Editing a Minibinder Against a TerB Family Protein

The target is a TerB family tellurite resistance protein from a Prolixibacteraceae bacterium.

Target sequence: MPQRDYLMQQLEEMGYFLASLIRRVLKLKDESREDEITEMLHELIQEKLSFDLNEAIVLDNDGFLELMKEHFQTEDHLEEMAELLMLTGKSIHPLSITRINYLDKALVLYNHLQETSQNFSFTRKDKIMEIRQLLGS

Starting binder sequence: MPLTPEERASRERARLLNAPVEPAEGETDEEGVVRVLVEVLREAMGFGDEEIERQAELYRKALAALQQ

Predicted complex (target, then binder):
Amino acid sequence: MPQRDYLMQQLEEMGYFLASLIRRVLKLKDESREDEITEMLHELIQEKLSFDLNEAIVLDNDGFLELMKEHFQTEDHLEEMAELLMLTGKSIHPLSITRINYLDKALVLYNHLQETSQNFSFTRKDKIMEIRQLLGS
Amino acid sequence: MPLTPEERASRERARLLNAPVEPAEGETDEEGVVRVLVEVLREAMGFGDEEIERQAELYRKALAALQQ
Repeated sequence: MPQRDYLMQQLEEMGYFLASLIRRVLKLKDESREDEITEMLHELIQEKLSFDLNEAIVLDNDGFLELMKEHFQTEDHLEEMAELLMLTGKSIHPLSITRINYLDKALVLYNHLQETSQNFSFTRKDKIMEIRQLLGS
Repeated sequence: MPLTPEERASRERARLLNAPVEPAEGETDEEGVVRVLVEVLREAMGFGDEEIERQAELYRKALAALQQ
């Protein structure tokens, strides 16, 4: 009994955490403080999830996907993580290497979700197309 | 709490990758971006040539798309 309730609570807490990160990104963008986003994500993800986002984002794509699947157990969490990466990448200067890394890794997660989800998502398809256009791919 | 040597190295890599690249005299934007990328991936992270070239090509395409 307590084991099942604990697992459900942990899944809900992850959803709240990811949603809170998205809200923080949007707030910094609204305040024209985009240069603070990657450090904020790095600090909060290291604190909550104990992995280094700065190092994760430069992994090869298979390594990144496996790391994400270790930390994010549901499709909804992976989708929120992909959204977080896309929003952050779109806010980064075009001549920053990190912009491309964020957008490419968002695409890794969205493509994985499109290939493995039982339900087609038109919203996800639109996001994939937007990222591909930004990456020239 | 003081940063470990590994944490300091990771923060320096992130600083280099996050900052907008300023091309050196005579470099195009693409040349500057690829130079910094190759330096960080090879020297700081130990990536091999195949992965470095894959990422460099990703950057070349993205920069070309911005000029359209």

Nothing here has been assayed, and all structures and effects on binding are predictions.

Round 1 makes Glu51→Ser + Gln55→Arg + Leu66→Tyr in the binder's third helix, a set predicted to be strongly affinity-enhancing relative to the starting design, our first reference. Gln55 only grazes target Val58 and Asn101, whereas Arg55 hydrogen-bonds to the backbone of target Val58 and Leu59 and forms a salt bridge with target Asp60, despite lying near the target's positive Lys105. Ser51 removes a negative charge beside that aspartate, and Tyr66 rests on target Pro94 as leucine did. Better charge pairing plausibly explains the gain, although no edit is tested alone. This variant becomes the reference.

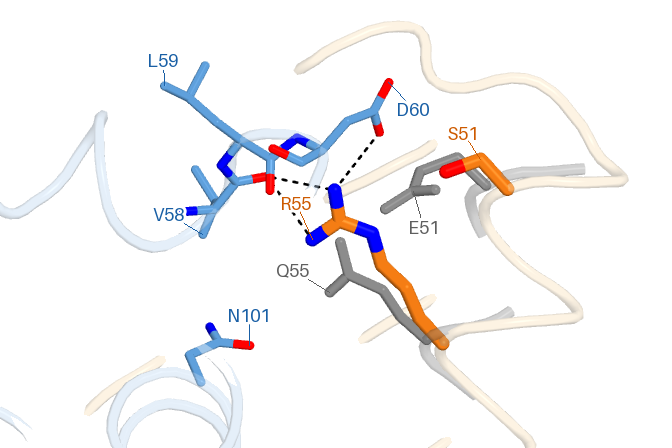
Gln55→Arg and Glu51→Ser, with old side chains gray, new ones orange, and target Val58, Leu59, Asp60 and Asn101 blue. Throughout, dashed lines are the polar contacts of just the one model drawn; the text goes by what most predictions agree on, which may be fewer bonds.

Round 2 tries Asn18→Pro + Pro20→Ser + Val21→Tyr, and computationally this binder compares very unfavorably with the reference. Asn18, ending the first helix, hydrogen-bonds to target Ser96 and Thr98. In the following loop, Pro20 lies against target His93 and Val21 pairs backbones with target Leu95. The variant cannot be placed reliably, so its contacts are unknown, but proline lacks asparagine's hydrogen-bond donors.

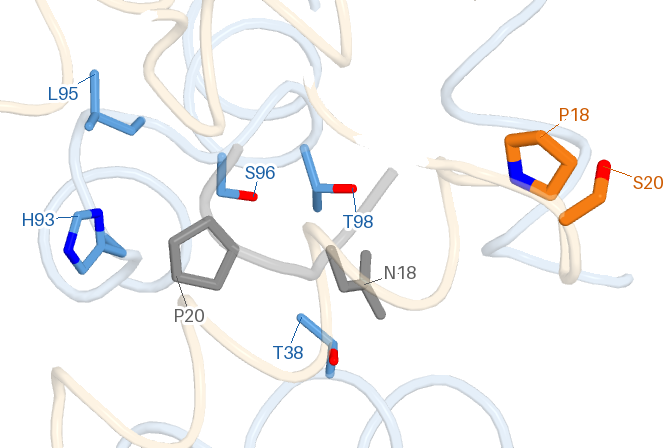
Asn18→Pro and Pro20→Ser overlaid on the reference pose, near target His93, Leu95, Ser96 and Thr98.

In round 3, Leu37→Lys + Lys61→Arg + Tyr66→Leu likely loses heavily to the reference on predicted binding. Leu37, in the second helix, meets target Ile97, Lys61 skims target Leu135 and Gly136, and Tyr66 covers target Pro94. No dependable complex emerges. A charge placed against isoleucine is one possible cause.

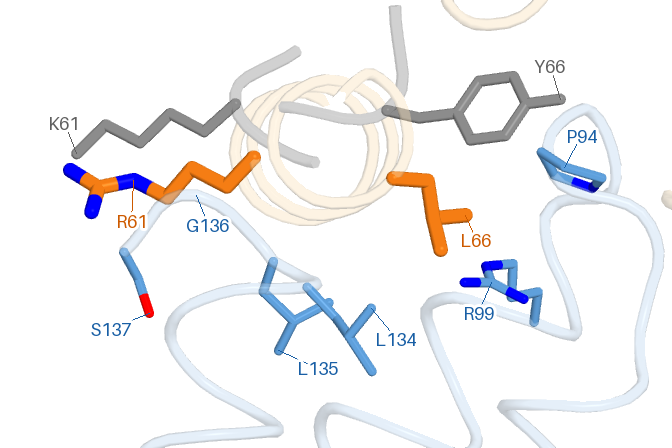
Tyr66→Leu and Lys61→Arg overlaid on the reference pose, near target Pro94, Leu135 and Gly136.

Round 4 tests Val36→Ser, and the predicted outcome is a large loss of affinity. Val36, in the second helix, also touches target Ile97. The variant's placement is uncertain, but in this background a small polar serine may leave too little hydrophobic packing.

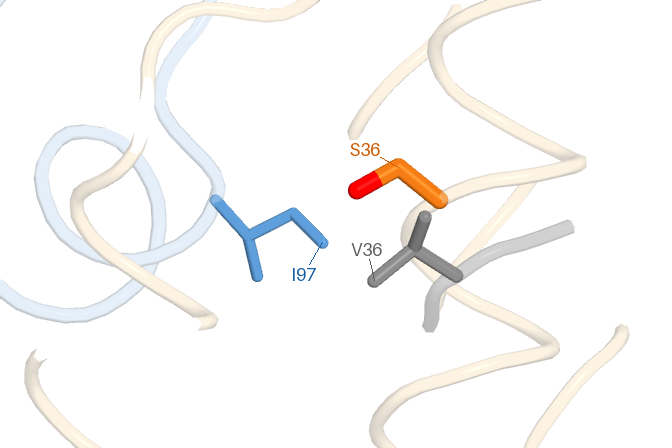
Val36→Ser beside target Ile97.

In round 5, the Leu17→Tyr + Arg55→Tyr + Tyr59→Met variant is modelled to perform far worse than the reference. Leu17, in the first helix, contacts target Ile97 and hydrogen-bonds through its backbone to target residues 96 to 98. Tyr59, in the third, lies on target Ile97 and Ile100 and hydrogen-bonds to target Asn101. Disturbed packing and removal of the Arg55 charge could both matter, but no trustworthy structure separates them.

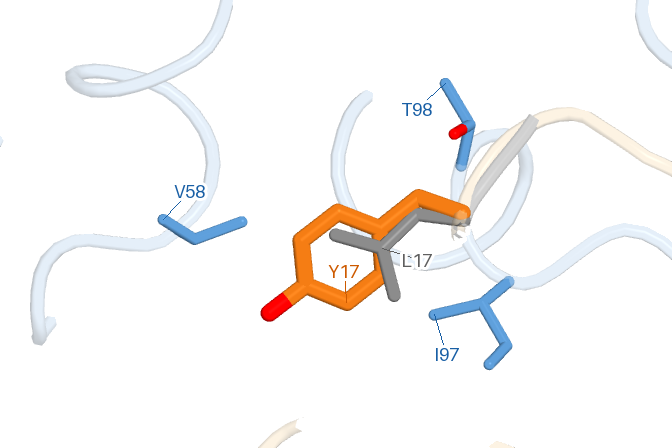
Leu17→Tyr with target Val58, Ile97 and Thr98.

Round 6 introduces Ala19→Leu, which is expected to weaken the complex greatly. This loop alanine only brushes target Leu95 and Ser96. Leucine may crowd or reshape the loop, although the variant has no reliable pose to confirm it.

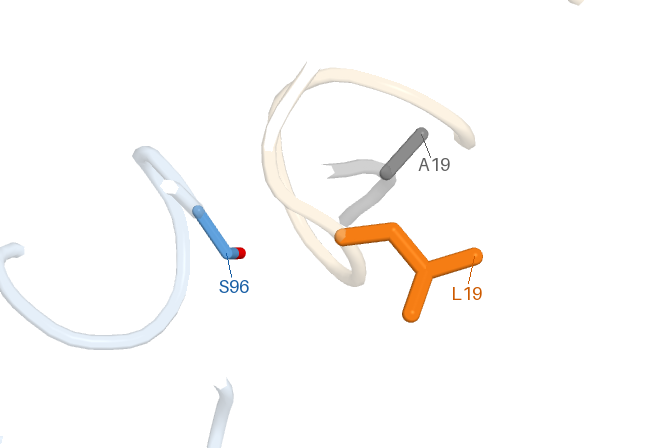
Ala19→Leu overlaid on the reference pose, near target Ser96.

Round 7 makes Glu7→Gln, an edit predicted to be affinity-enhancing. Neither side chain at this first-helix position keeps a target contact, so local contacts do not explain the result. Elsewhere, binder Arg54 gains a salt bridge with target Asp60, and shedding a negative charge may suit this acidic part of the target. Gln7 joins the reference.

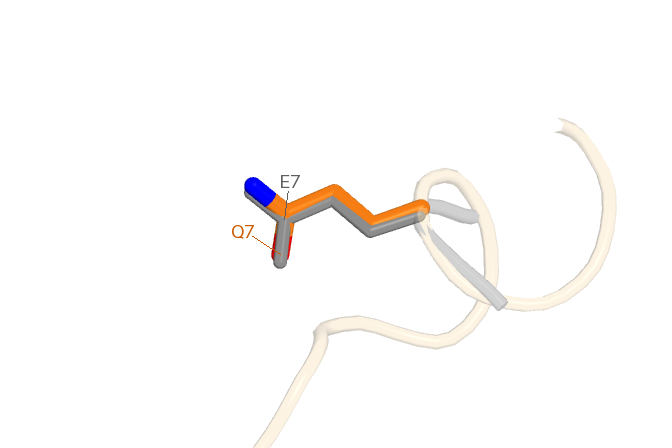
Glu7→Gln, with no target residue close enough to draw.

Round 8 tries Ser10→Ala + Ala19→Leu + Leu58→Val, and computed binding is much less favorable than for the reference. Ser10, in the first helix, hydrogen-bonds to target Asp52 and Glu55, while Leu58, in the third, sits against target Ile100 and Asp104. The new contacts are unresolved. Leu19 has already fared badly alone, so the cost of losing the hydroxyl or shortening residue 58 is unknown.

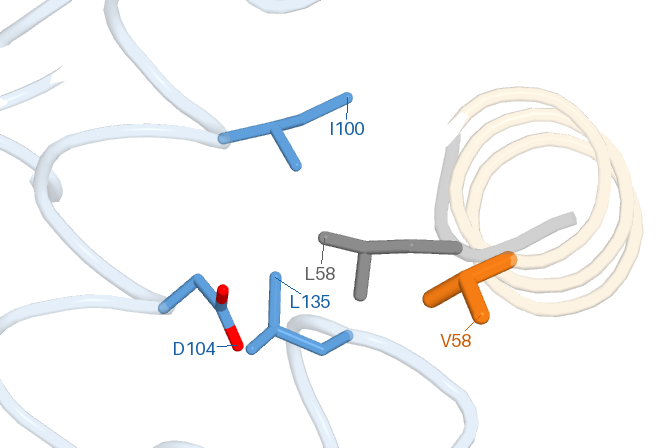
Leu58→Val overlaid on the reference pose, near target Ile100, Asp104 and Leu135.

In round 9, Leu37→Glu likely loses to the reference by a wide margin in predicted binding. Glutamate still meets target Ile97, but pressing a carboxylate against hydrocarbon probably strips away water without compensation. At target Leu95, binder Asp29 also loses contact while binder Leu63 gains it.

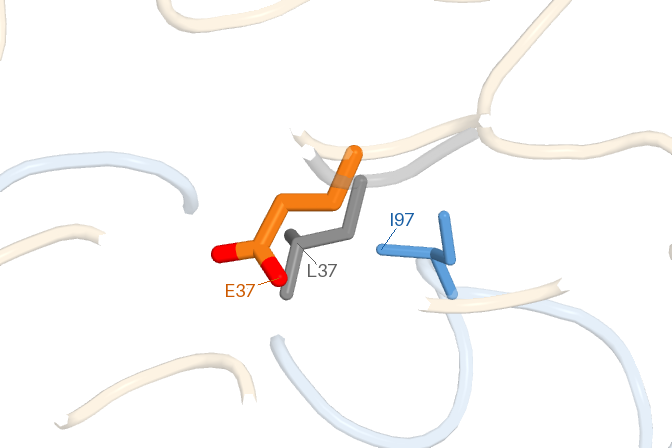
Leu37→Glu beside target Ile97.

Round 10 tests Val21→Ala, with a large loss of affinity as the predicted outcome. The backbone hydrogen bond to target Leu95 disappears, as does the bridge from binder Arg54 to target Asp60, although binder Leu63 now reaches target Leu95 and Ile100. Alanine has the same backbone groups, so valine's branched side chain presumably helps hold the loop in position.

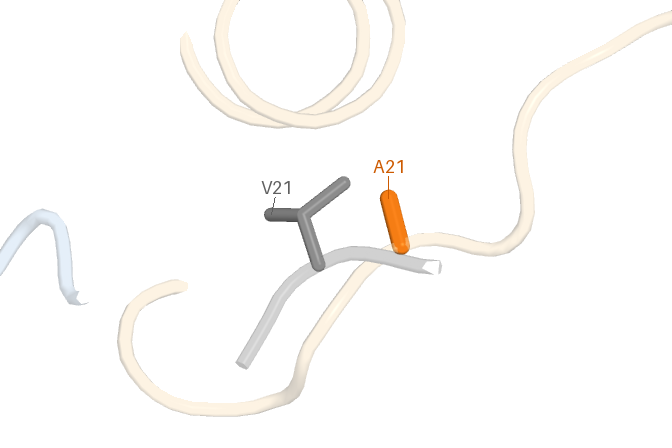
Val21→Ala, with the old binder overlaid on the new pose and no target residue close enough to draw.

In round 11, the Val36→Ser + Met45→Phe + Ala56→Val variant is modelled to perform better than the reference. Phe45, in the second helix, replaces flexible methionine with a broad ring against target Val58. Ser36 gives up target Ile97, and position 56 has no lasting target contact before or after. Binder Leu63 and Tyr66 both gain packing against target Leu95, while binder Leu17 loses backbone hydrogen bonds. Since Ser36 alone is harmful in round 4, its new surroundings apparently compensate, though no single edit can be credited. All three enter the reference.

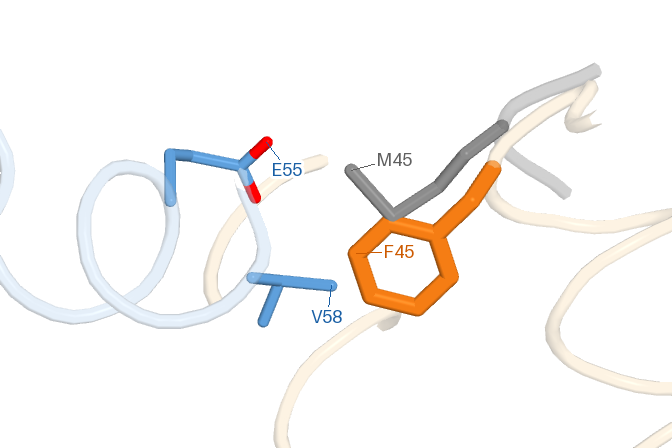
Met45→Phe with target Glu55 and Val58.

Round 12 introduces Ala14→Ser + Arg55→Tyr + Tyr59→Glu, which is expected to weaken the complex severely. Ala14, in the first helix, hardly reaches target Asn54. The variant has no settled pose, but Tyr55 cannot form a salt bridge with target Asp60, and Glu59 would bring charge to the target's nonpolar Ile97 and Ile100.

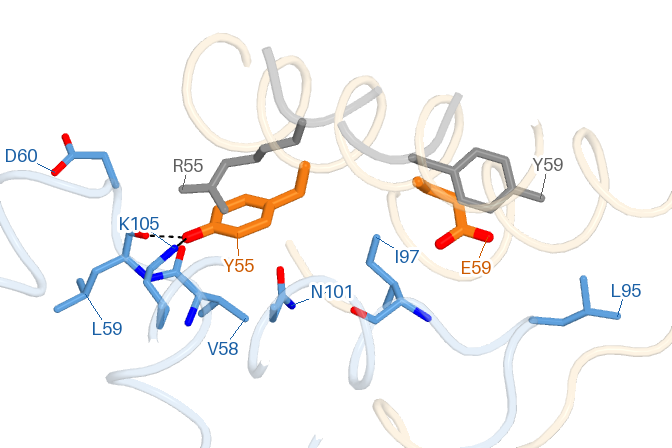
Arg55→Tyr and Tyr59→Glu with target Val58, Asp60, Ile97 and Asn101.

Round 13 makes Ser10→Val + Leu37→Lys + Arg55→Leu, predicted to be sharply affinity-reducing. Polar partners of target Asp52, Glu55 and Asp60 become hydrocarbons, while a hydrophobic partner of target Ile97 becomes charged. Any of these mismatches could contribute, and the bound arrangement is uncertain.

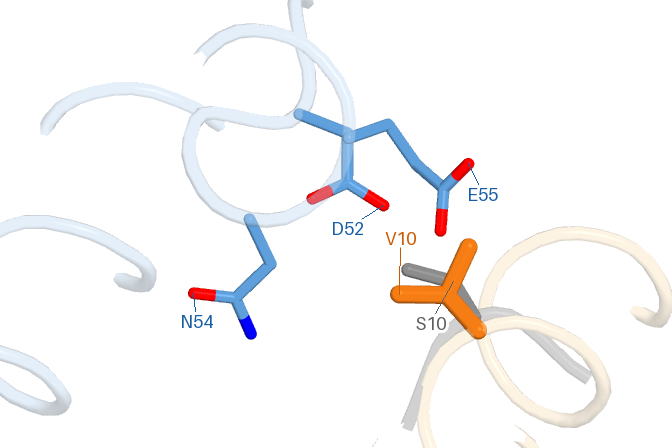
Ser10→Val overlaid on the reference pose, near target Asp52, Asn54 and Glu55.

Round 14 tries Ser10→Arg + Phe47→Ile + Lys61→Leu, and computationally the variant binds far less favorably than the reference. Arginine might seem suited to target Asp52 and Glu55, yet it may be too long to replace serine's close hydrogen bonds. Phe47, in a loop, also gives up a ring that leans on target Val58, whereas Lys61 is peripheral. Without a credible pose, the cause stays open.

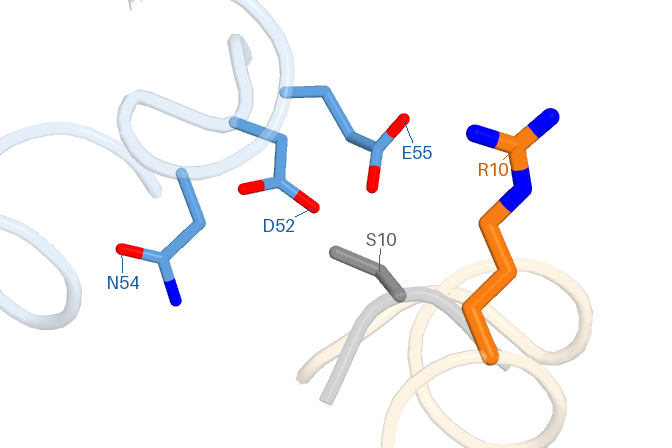
Ser10→Arg overlaid on the reference pose, near target Asp52, Asn54 and Glu55.

In round 15, Asn18→His likely loses badly to the reference on predicted binding. A hydrogen bond to target Thr98 gives way to glancing contacts with target Ile92, Ser96 and Thr98. Binder Arg54 and Arg55 both lose their bridges to target Asp60, suggesting that the bulkier ring shifts the wider interface.

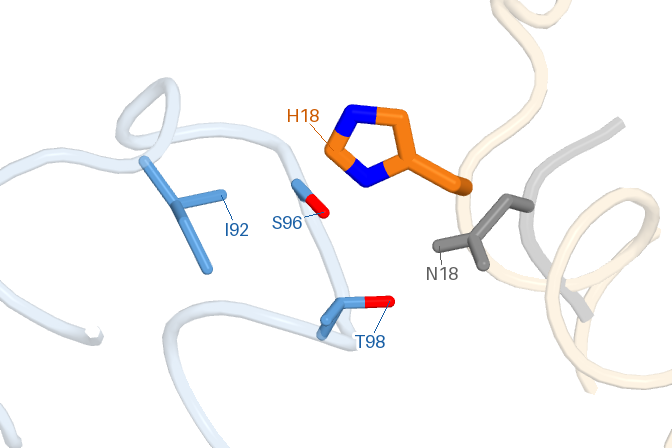
Asn18→His with target Ile92, Ser96 and Thr98.

Round 16 tests Leu37→Phe, and the predicted outcome is a loss of affinity. Phenylalanine keeps the contact with target Ile97, but its bulk seems to force adjustments. Binder Tyr59 gains packing and a hydrogen bond at target Leu95 as binder Tyr66 leaves it. Binder Arg54 loses its bridge to target Asp60, and binder Arg55 nears the like charge of target Lys105.

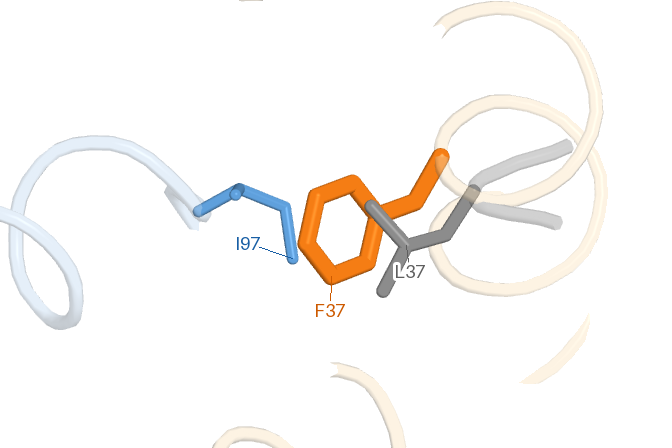
Leu37→Phe beside target Ile97.

The best design is therefore that of round 11, carrying Glu7→Gln + Val36→Ser + Met45→Phe + Glu51→Ser + Gln55→Arg + Ala56→Val + Leu66→Tyr. It is predicted to bind far better than the start, with a confidently modelled interface.

Final binder sequence: MPLTPEQRASRERARLLNAPVEPAEGETDEEGVVRSLVEVLREAFGFGDESIERRVELYRKALAAYQQ

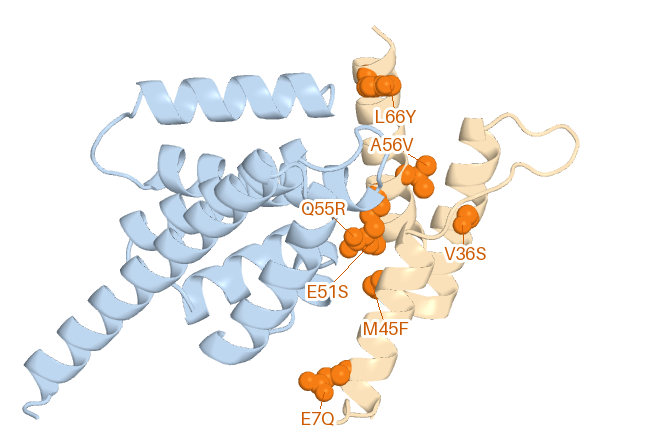
The final complex, with the target pale blue, the binder pale orange and side chains that differ from the start as orange spheres.

The predictions favor a hydrophobic center with polar partners around it. Binder Leu17, Leu37 and Tyr59 cover target Ile97, while binder Leu58, Tyr59 and Ala62 meet target Ile100. Binder Phe45 and Phe47 rest on target Val58, and binder Leu63 and Tyr66 on target Leu95. Among these, only position 37 is edited alone, and it prefers leucine to either an acid or a larger ring.

At the target's acidic residues, the favored design offers positive charges and small hydrogen-bond donors: binder Ser51, Arg54 and Arg55 for target Asp60, binder Ser10 for target Asp52 and Glu55, and binder Arg11 and Arg13 for target Glu39 and Glu55, respectively. Single edits also support keeping the binder's Asn18 amide, small Ala19 and branched Val21. The predictions argue against charge facing target Ile97, extra bulk at binder positions 18 and 19, Ser36 without its accompanying edits and, less certainly, replacing binder Ser10 or Arg55.